Side-chain replacements in an antibody Fv against a response regulator receiver protein

The target sequence, from a Caballeronia choica response regulator receiver protein: MQASTHHRSIHRLWTSRSFAAVRPPLAALIVDDDDALTAALEDVLRSEGLEPRIVHGGADALRVTQFWTPHVVVLDIQMPEFDGFRVAQALRTSPRLSLVPIIAHTSLAEREVVARGKACGMDAYCRKGDSPRVLLRLIRQVAPTDG

The starting Fv: VH: DVQLQESGPSLVKPSQTLSLTCSVTGDSKTFILWSWIRKFPGNRLEYMGYVLLDVYAEYNPSLKSRISITRDTSKNQYYLDLNSVTTEDTATYYCANGAAEYWGQGTLVTVSA VL: DIVLTQSPATLSVTPGNSVSLSCRASQSVSSDLHWYQQKSHESPRLLIKAASTLQSGIPSRFSGSGSGTDFTLSINSVETEDFGMYFCQQVETEPETFGGGTKLEIK

The site is mostly helical. Target Ala59, Leu62, Phe67, Ala90 and the loop residue Phe82 offer nonpolar surface, among polar neighbors such as Arg53, Asp60, Arg63 and Gln66. Binder residues are marked HC (heavy chain) or LC (light chain) and numbered sequentially along each chain; unmarked residues belong to the target. All structures and binding effects here are model predictions, and experiments might show otherwise. Each candidate is built on and compared with the reference, the best design so far.

The first candidate changes HC tyrosine 56 to methionine in CDR-H2, where the tyrosine rests on Ala59 and Phe82. Against the starting design, it likely loses on binding. The model cannot place it reliably, but a flexible chain may cover this patch less well than a flat ring.

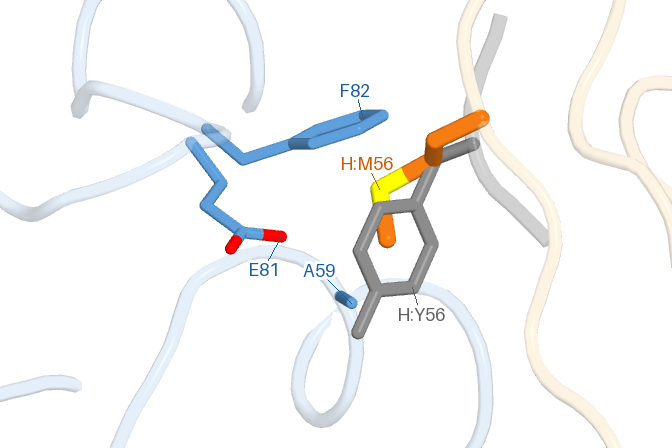
HC tyrosine 56 to methionine, overlaid on the earlier pose, with the old side chain gray, the new one orange, and target Ala59, Glu81 and Phe82 blue. Dashes in these pictures mark polar contacts in a single prediction; the text follows the consensus of the predictions, so the two can differ.

The next candidate combines HC tyrosine 56 to tryptophan, over the same patch, with LC valine 91 to glutamine. In CDR-L3, the valine touches Phe67 and makes a backbone hydrogen bond to Arg63. The predicted verdict on binding is unfavorable. No trustworthy pose emerges, and the cost could lie with the larger ring, the polar amide beside Phe67, or both.

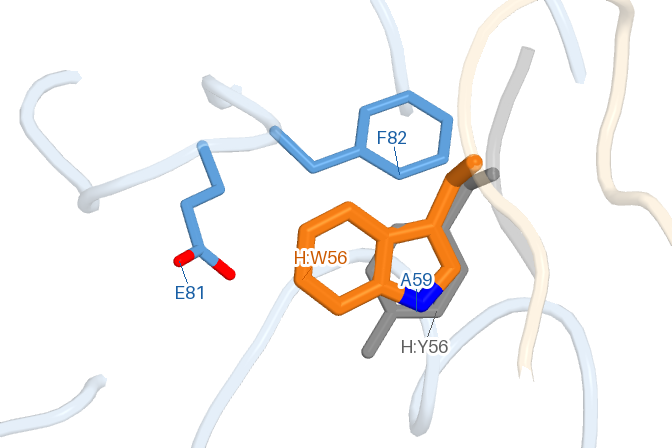
HC tyrosine 56 to tryptophan, with target Ala59, Glu81 and Phe82.

In CDR-H3, HC alanine 99 to glycine trims a residue that only grazes Gln66. With glycine installed, the Fv is expected to be a superior binder, and it becomes the reference. The contact remains marginal and does not explain the gain; the loop may benefit from extra room or backbone freedom.

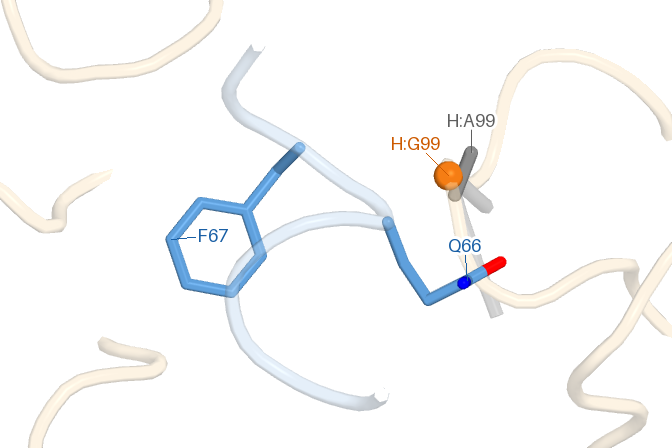
HC alanine 99 to glycine, with target Gln66 and Phe67.

HC isoleucine 32 to leucine alters a CDR-H1 residue seated against Leu62 and Ala90. The computed effect is unfavorable for binding. The pose is uncertain, but since the two side chains are equal in size, the position of the branch probably matters.

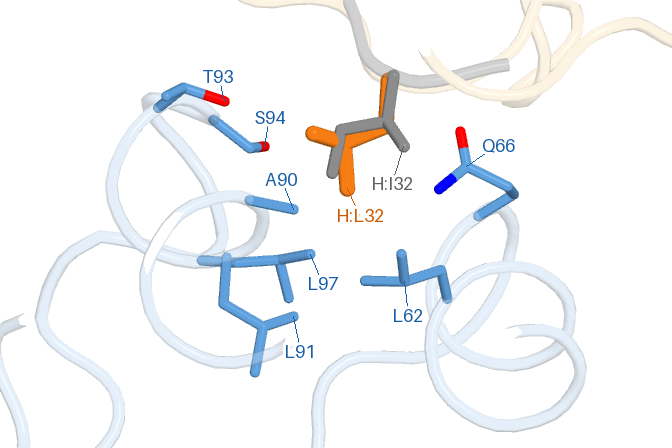
HC isoleucine 32 to leucine, with target residues including Leu62, Gln66 and Ala90.

HC leucine 52 to isoleucine comes together with LC glutamate 96 to serine. The CDR-H2 leucine contacts Ala59, Leu62 and Phe82, while the CDR-L3 glutamate forms a salt bridge with Arg63. Predicted affinity comes out ahead, and both replacements enter the reference. The isoleucine keeps the same partners, the serine makes no lasting contact, and HC Val55 regains a contact with Phe82 seen in the starting design. A better fit around Phe82 may outweigh the lost salt bridge, though neither replacement can be credited alone.

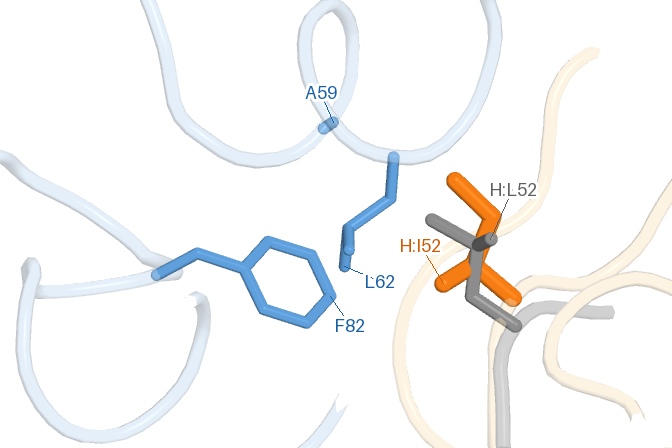
HC leucine 52 to isoleucine, with target Ala59, Leu62 and Phe82.

HC alanine 100 to isoleucine enlarges a CDR-H3 residue that has no consistent contact with the target. Against the reference, it likely loses on binding by a wide margin. The isoleucine does not engage the target either, so contacts offer no explanation. Its bulk may disturb the loop or the pairing of the chains.

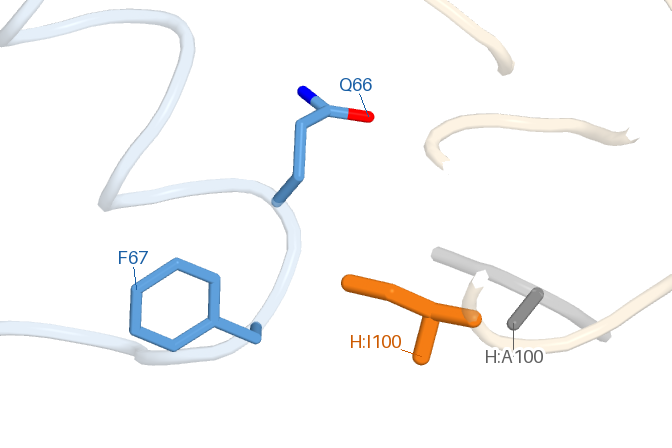
HC alanine 100 to isoleucine, with target Gln66 and Phe67.

HC tyrosine 56 to isoleucine replaces a ring that now lies against Ala59, Glu81 and Phe82. The modelled verdict is unfavorable. Isoleucine keeps Ala59 and Phe82 but loses Glu81. Together with the methionine result, this suggests that nonpolar character cannot substitute for the shape and reach of tyrosine.

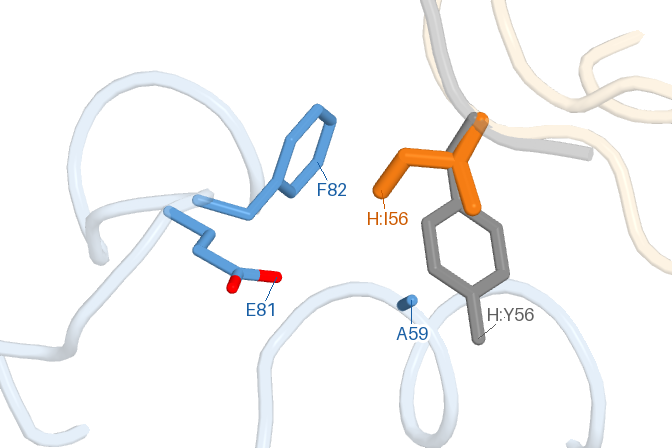
HC tyrosine 56 to isoleucine, with target Ala59, Glu81 and Phe82.

LC glutamate 94 to glutamine removes a charge in CDR-L3. The glutamate leans on Arg63 and forms a salt bridge with it, but also sits near the negative Asp60. With glutamine installed, the Fv is predicted to be a roughly equivalent binder, so the reference keeps glutamate. Glutamine still touches Arg63, and the lost attraction may be offset by relief from repulsion.

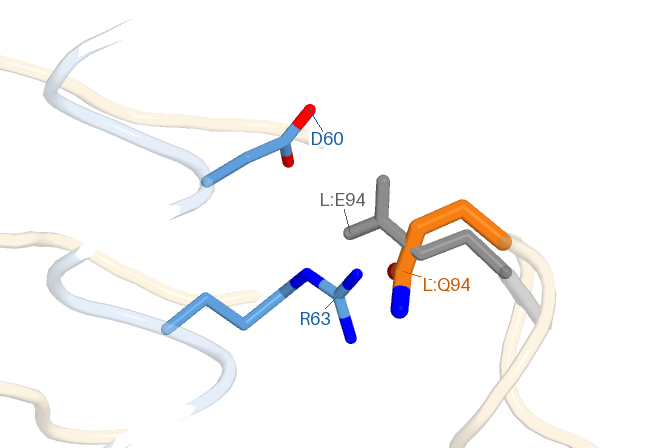
LC glutamate 94 to glutamine, with target Asp60 and Arg63.

HC glycine 98 to glutamine adds a side chain where CDR-H3 just brushes Gln66. The computed effect is strongly unfavorable for binding. There is no dependable pose to inspect; the position may lack room, or may need a backbone shape that glycine adopts most easily.

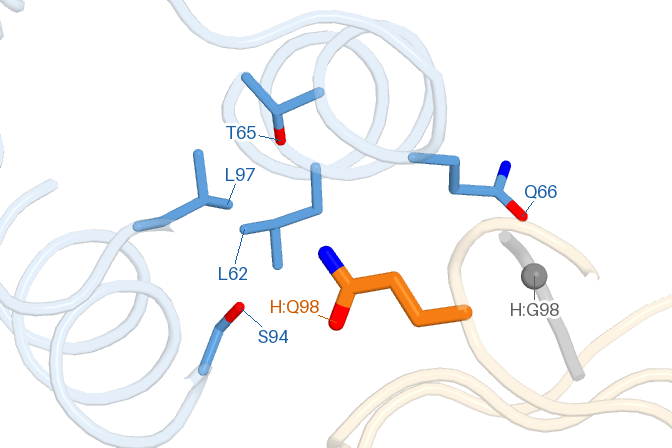
HC glycine 98 to glutamine, with target residues including Leu62, Thr65 and Gln66.

HC isoleucine 32 to threonine puts a smaller, polar residue where isoleucine meets Leu62 and Ala90. Predicted affinity comes out far behind the reference, and the binding geometry is unresolved. Threonine branches at the same carbon as isoleucine, so branching alone seems insufficient without the nonpolar bulk.

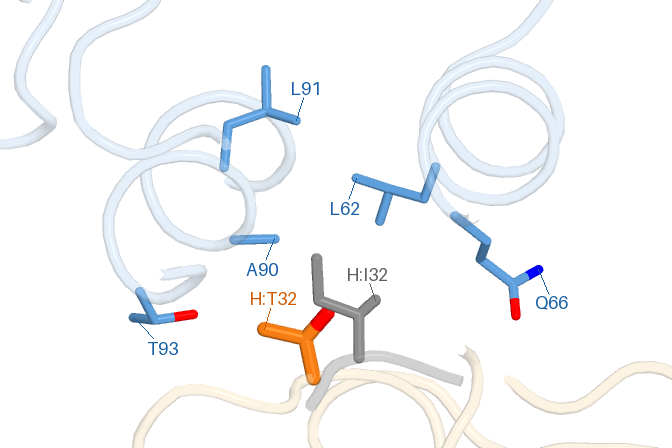
HC isoleucine 32 to threonine, with target residues including Leu62, Ala90 and Thr93.

LC histidine 34 to methionine changes a CDR-L1 residue that sits against Phe67. This candidate likely wins on binding and becomes the reference. Methionine has the same partner, and its pliable, nonpolar chain plausibly fits the phenyl ring better than the polar imidazole does.

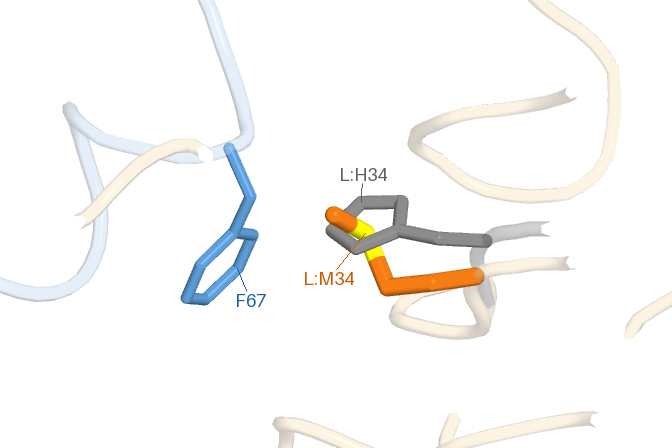
LC histidine 34 to methionine, with target Phe67.

Another candidate pairs HC isoleucine 32 to glutamine with LC glutamate 92 to tryptophan. The isoleucine contacts Leu62 and Ala90, while the CDR-L3 glutamate hardly reaches Arg63. The predicted verdict is unfavorable. The glutamine hydrogen bonds to Gln66, Thr93 and the Ala90 backbone, and stays against Ala90 but leaves Leu62. The tryptophan lies on Arg53 and makes a backbone hydrogen bond to Arg63. The new bonds may not repay the cost of burying polar groups and losing Leu62, although the two replacements cannot be separated.

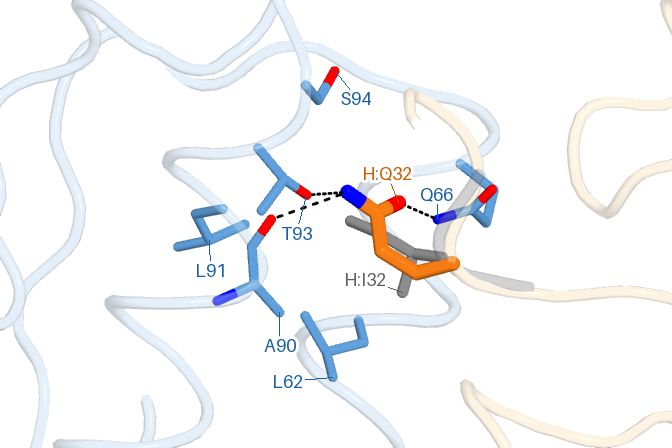
HC isoleucine 32 to glutamine, with target residues including Leu62, Gln66, Ala90 and Thr93.

HC valine 55 to tryptophan is combined with HC glycine 98 to asparagine. The CDR-H2 valine touches Phe82, and the glycine skims Gln66. With both installed, the Fv is expected to be a much inferior binder. The tryptophan contacts Arg86 instead of Phe82, while the asparagine gains no new partner. The earlier glutamine result makes HC position 98 a suspect, but leaving Phe82 may also contribute.

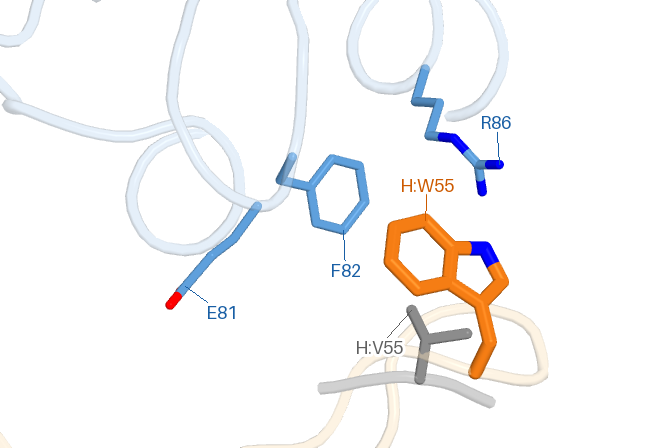
HC valine 55 to tryptophan, with target Glu81, Phe82 and Arg86.

LC glutamate 94 to leucine puts a nonpolar residue where the glutamate lies along Arg63, near Asp60. The computed effect is about neutral, and the reference is unchanged. Leucine keeps the Arg63 contact without the like-charge pairing. As with glutamine, the result suggests that charge here matters little on balance.

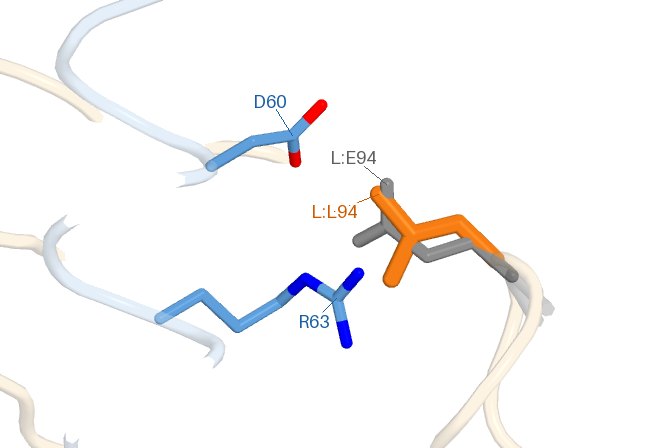
LC glutamate 94 to leucine, with target Asp60 and Arg63.

HC isoleucine 52 to tyrosine introduces a ring where isoleucine nestles among Ala59, Leu62 and Phe82. Modelled affinity comes out far behind the reference. The candidate cannot be placed with confidence, but a space that accepts leucine and isoleucine is probably too tight for tyrosine.

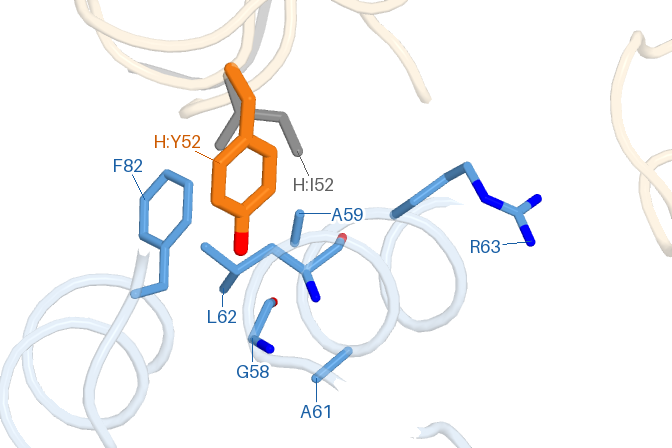
HC isoleucine 52 to tyrosine, overlaid on the earlier pose, with target residues including Ala59, Leu62 and Phe82.

HC tyrosine 50 to aspartate accompanies HC glycine 98 to threonine. The CDR-H2 tyrosine rests against Arg63, and the glycine has only glancing contact with Gln66. Against the reference, the pair likely loses heavily on binding. The aspartate forms a salt bridge with Arg63, and the threonine meets Gln66 and Phe67. Elsewhere, HC Leu33 picks up Leu62, and HC Glu58 reaches Arg63 but approaches the like-charged Asp60. HC Ile52 loses Leu62, and LC Val91 loses its hydrogen bond to Arg63. The new contacts appear to come at the price of a shifted interface, which either replacement could cause.

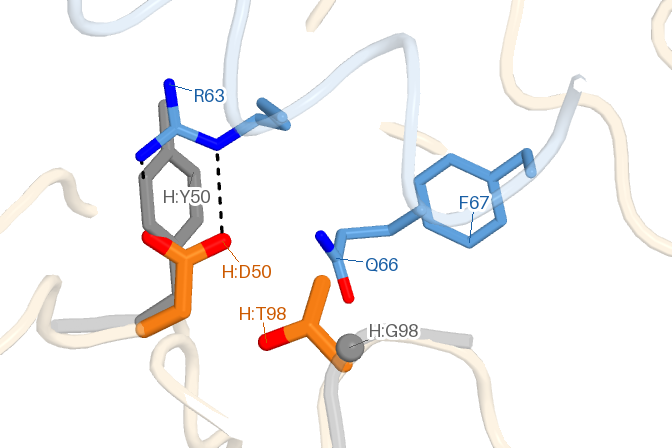
HC glycine 98 to threonine and HC tyrosine 50 to aspartate, with target Arg63, Gln66 and Phe67.

HC isoleucine 32 to leucine recurs on the current reference, where the isoleucine still spans Leu62 and Ala90. The predicted verdict is unfavorable. Leucine retains Ala90 but not Leu62, which supports the idea that the shape of isoleucine lets it reach both.

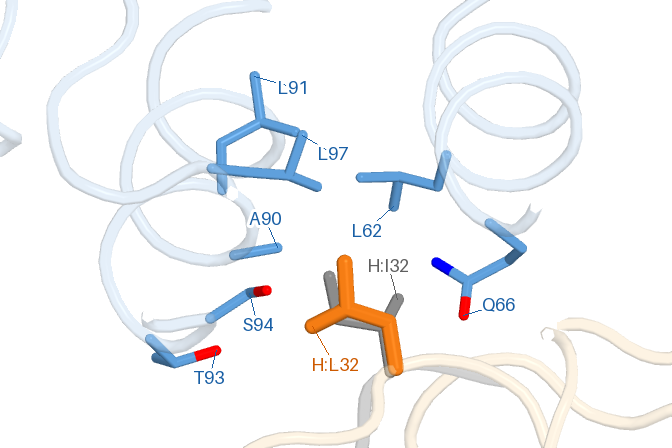
HC isoleucine 32 to leucine, with target residues including Leu62, Ala90 and Leu91.

The best design overall carries HC leucine 52 to isoleucine, HC alanine 99 to glycine, LC histidine 34 to methionine and LC glutamate 96 to serine. It is predicted to bind far better than the start, with moderate confidence in the modelled interface.

Its sequence: VH: DVQLQESGPSLVKPSQTLSLTCSVTGDSKTFILWSWIRKFPGNRLEYMGYVILDVYAEYNPSLKSRISITRDTSKNQYYLDLNSVTTEDTATYYCANGGAEYWGQGTLVTVSA VL: DIVLTQSPATLSVTPGNSVSLSCRASQSVSSDLMWYQQKSHESPRLLIKAASTLQSGIPSRFSGSGSGTDFTLSINSVETEDFGMYFCQQVETEPSTFGGGTKLEIK

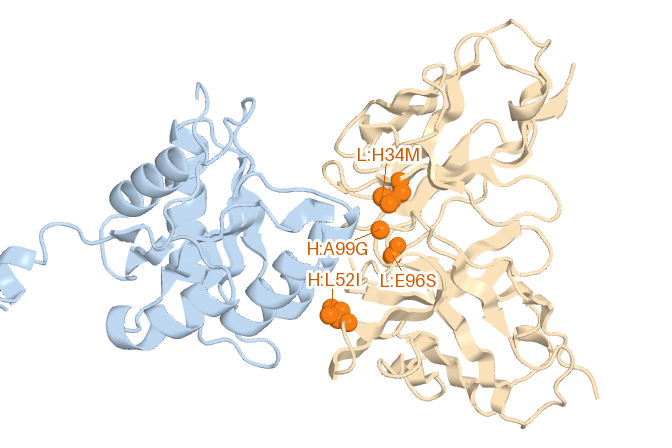
The whole final complex, with the target pale blue, the binder pale orange and side chains that differ from the start as orange spheres.

For this target, the predictions favor closely fitted nonpolar side chains. HC position 32 does best with isoleucine against Leu62 and Ala90. The patch around Ala59 and Phe82 suits a branched aliphatic residue at HC 52 and tyrosine at HC 56, with HC Leu53 and HC Val55 also covering Phe82. Against Phe67, methionine is preferred to histidine at LC 34, alongside LC Val91. Arg63 is held by HC Leu33, HC Tyr50, the LC Val91 backbone and LC position 94, where glutamate, glutamine and leucine serve about equally. LC Asp32 pairs with Arg53, whereas a salt bridge to Arg63 appears dispensable.

The predictions also favor small CDR-H3 residues, with glycine at HC 98 and HC 99 and alanine at HC 100, even though these scarcely meet the target. They argue against bulk in that loop, a large ring at HC 52, polar residues at HC 32, and giving up fitted nonpolar contacts for extra hydrogen bonds or salt bridges.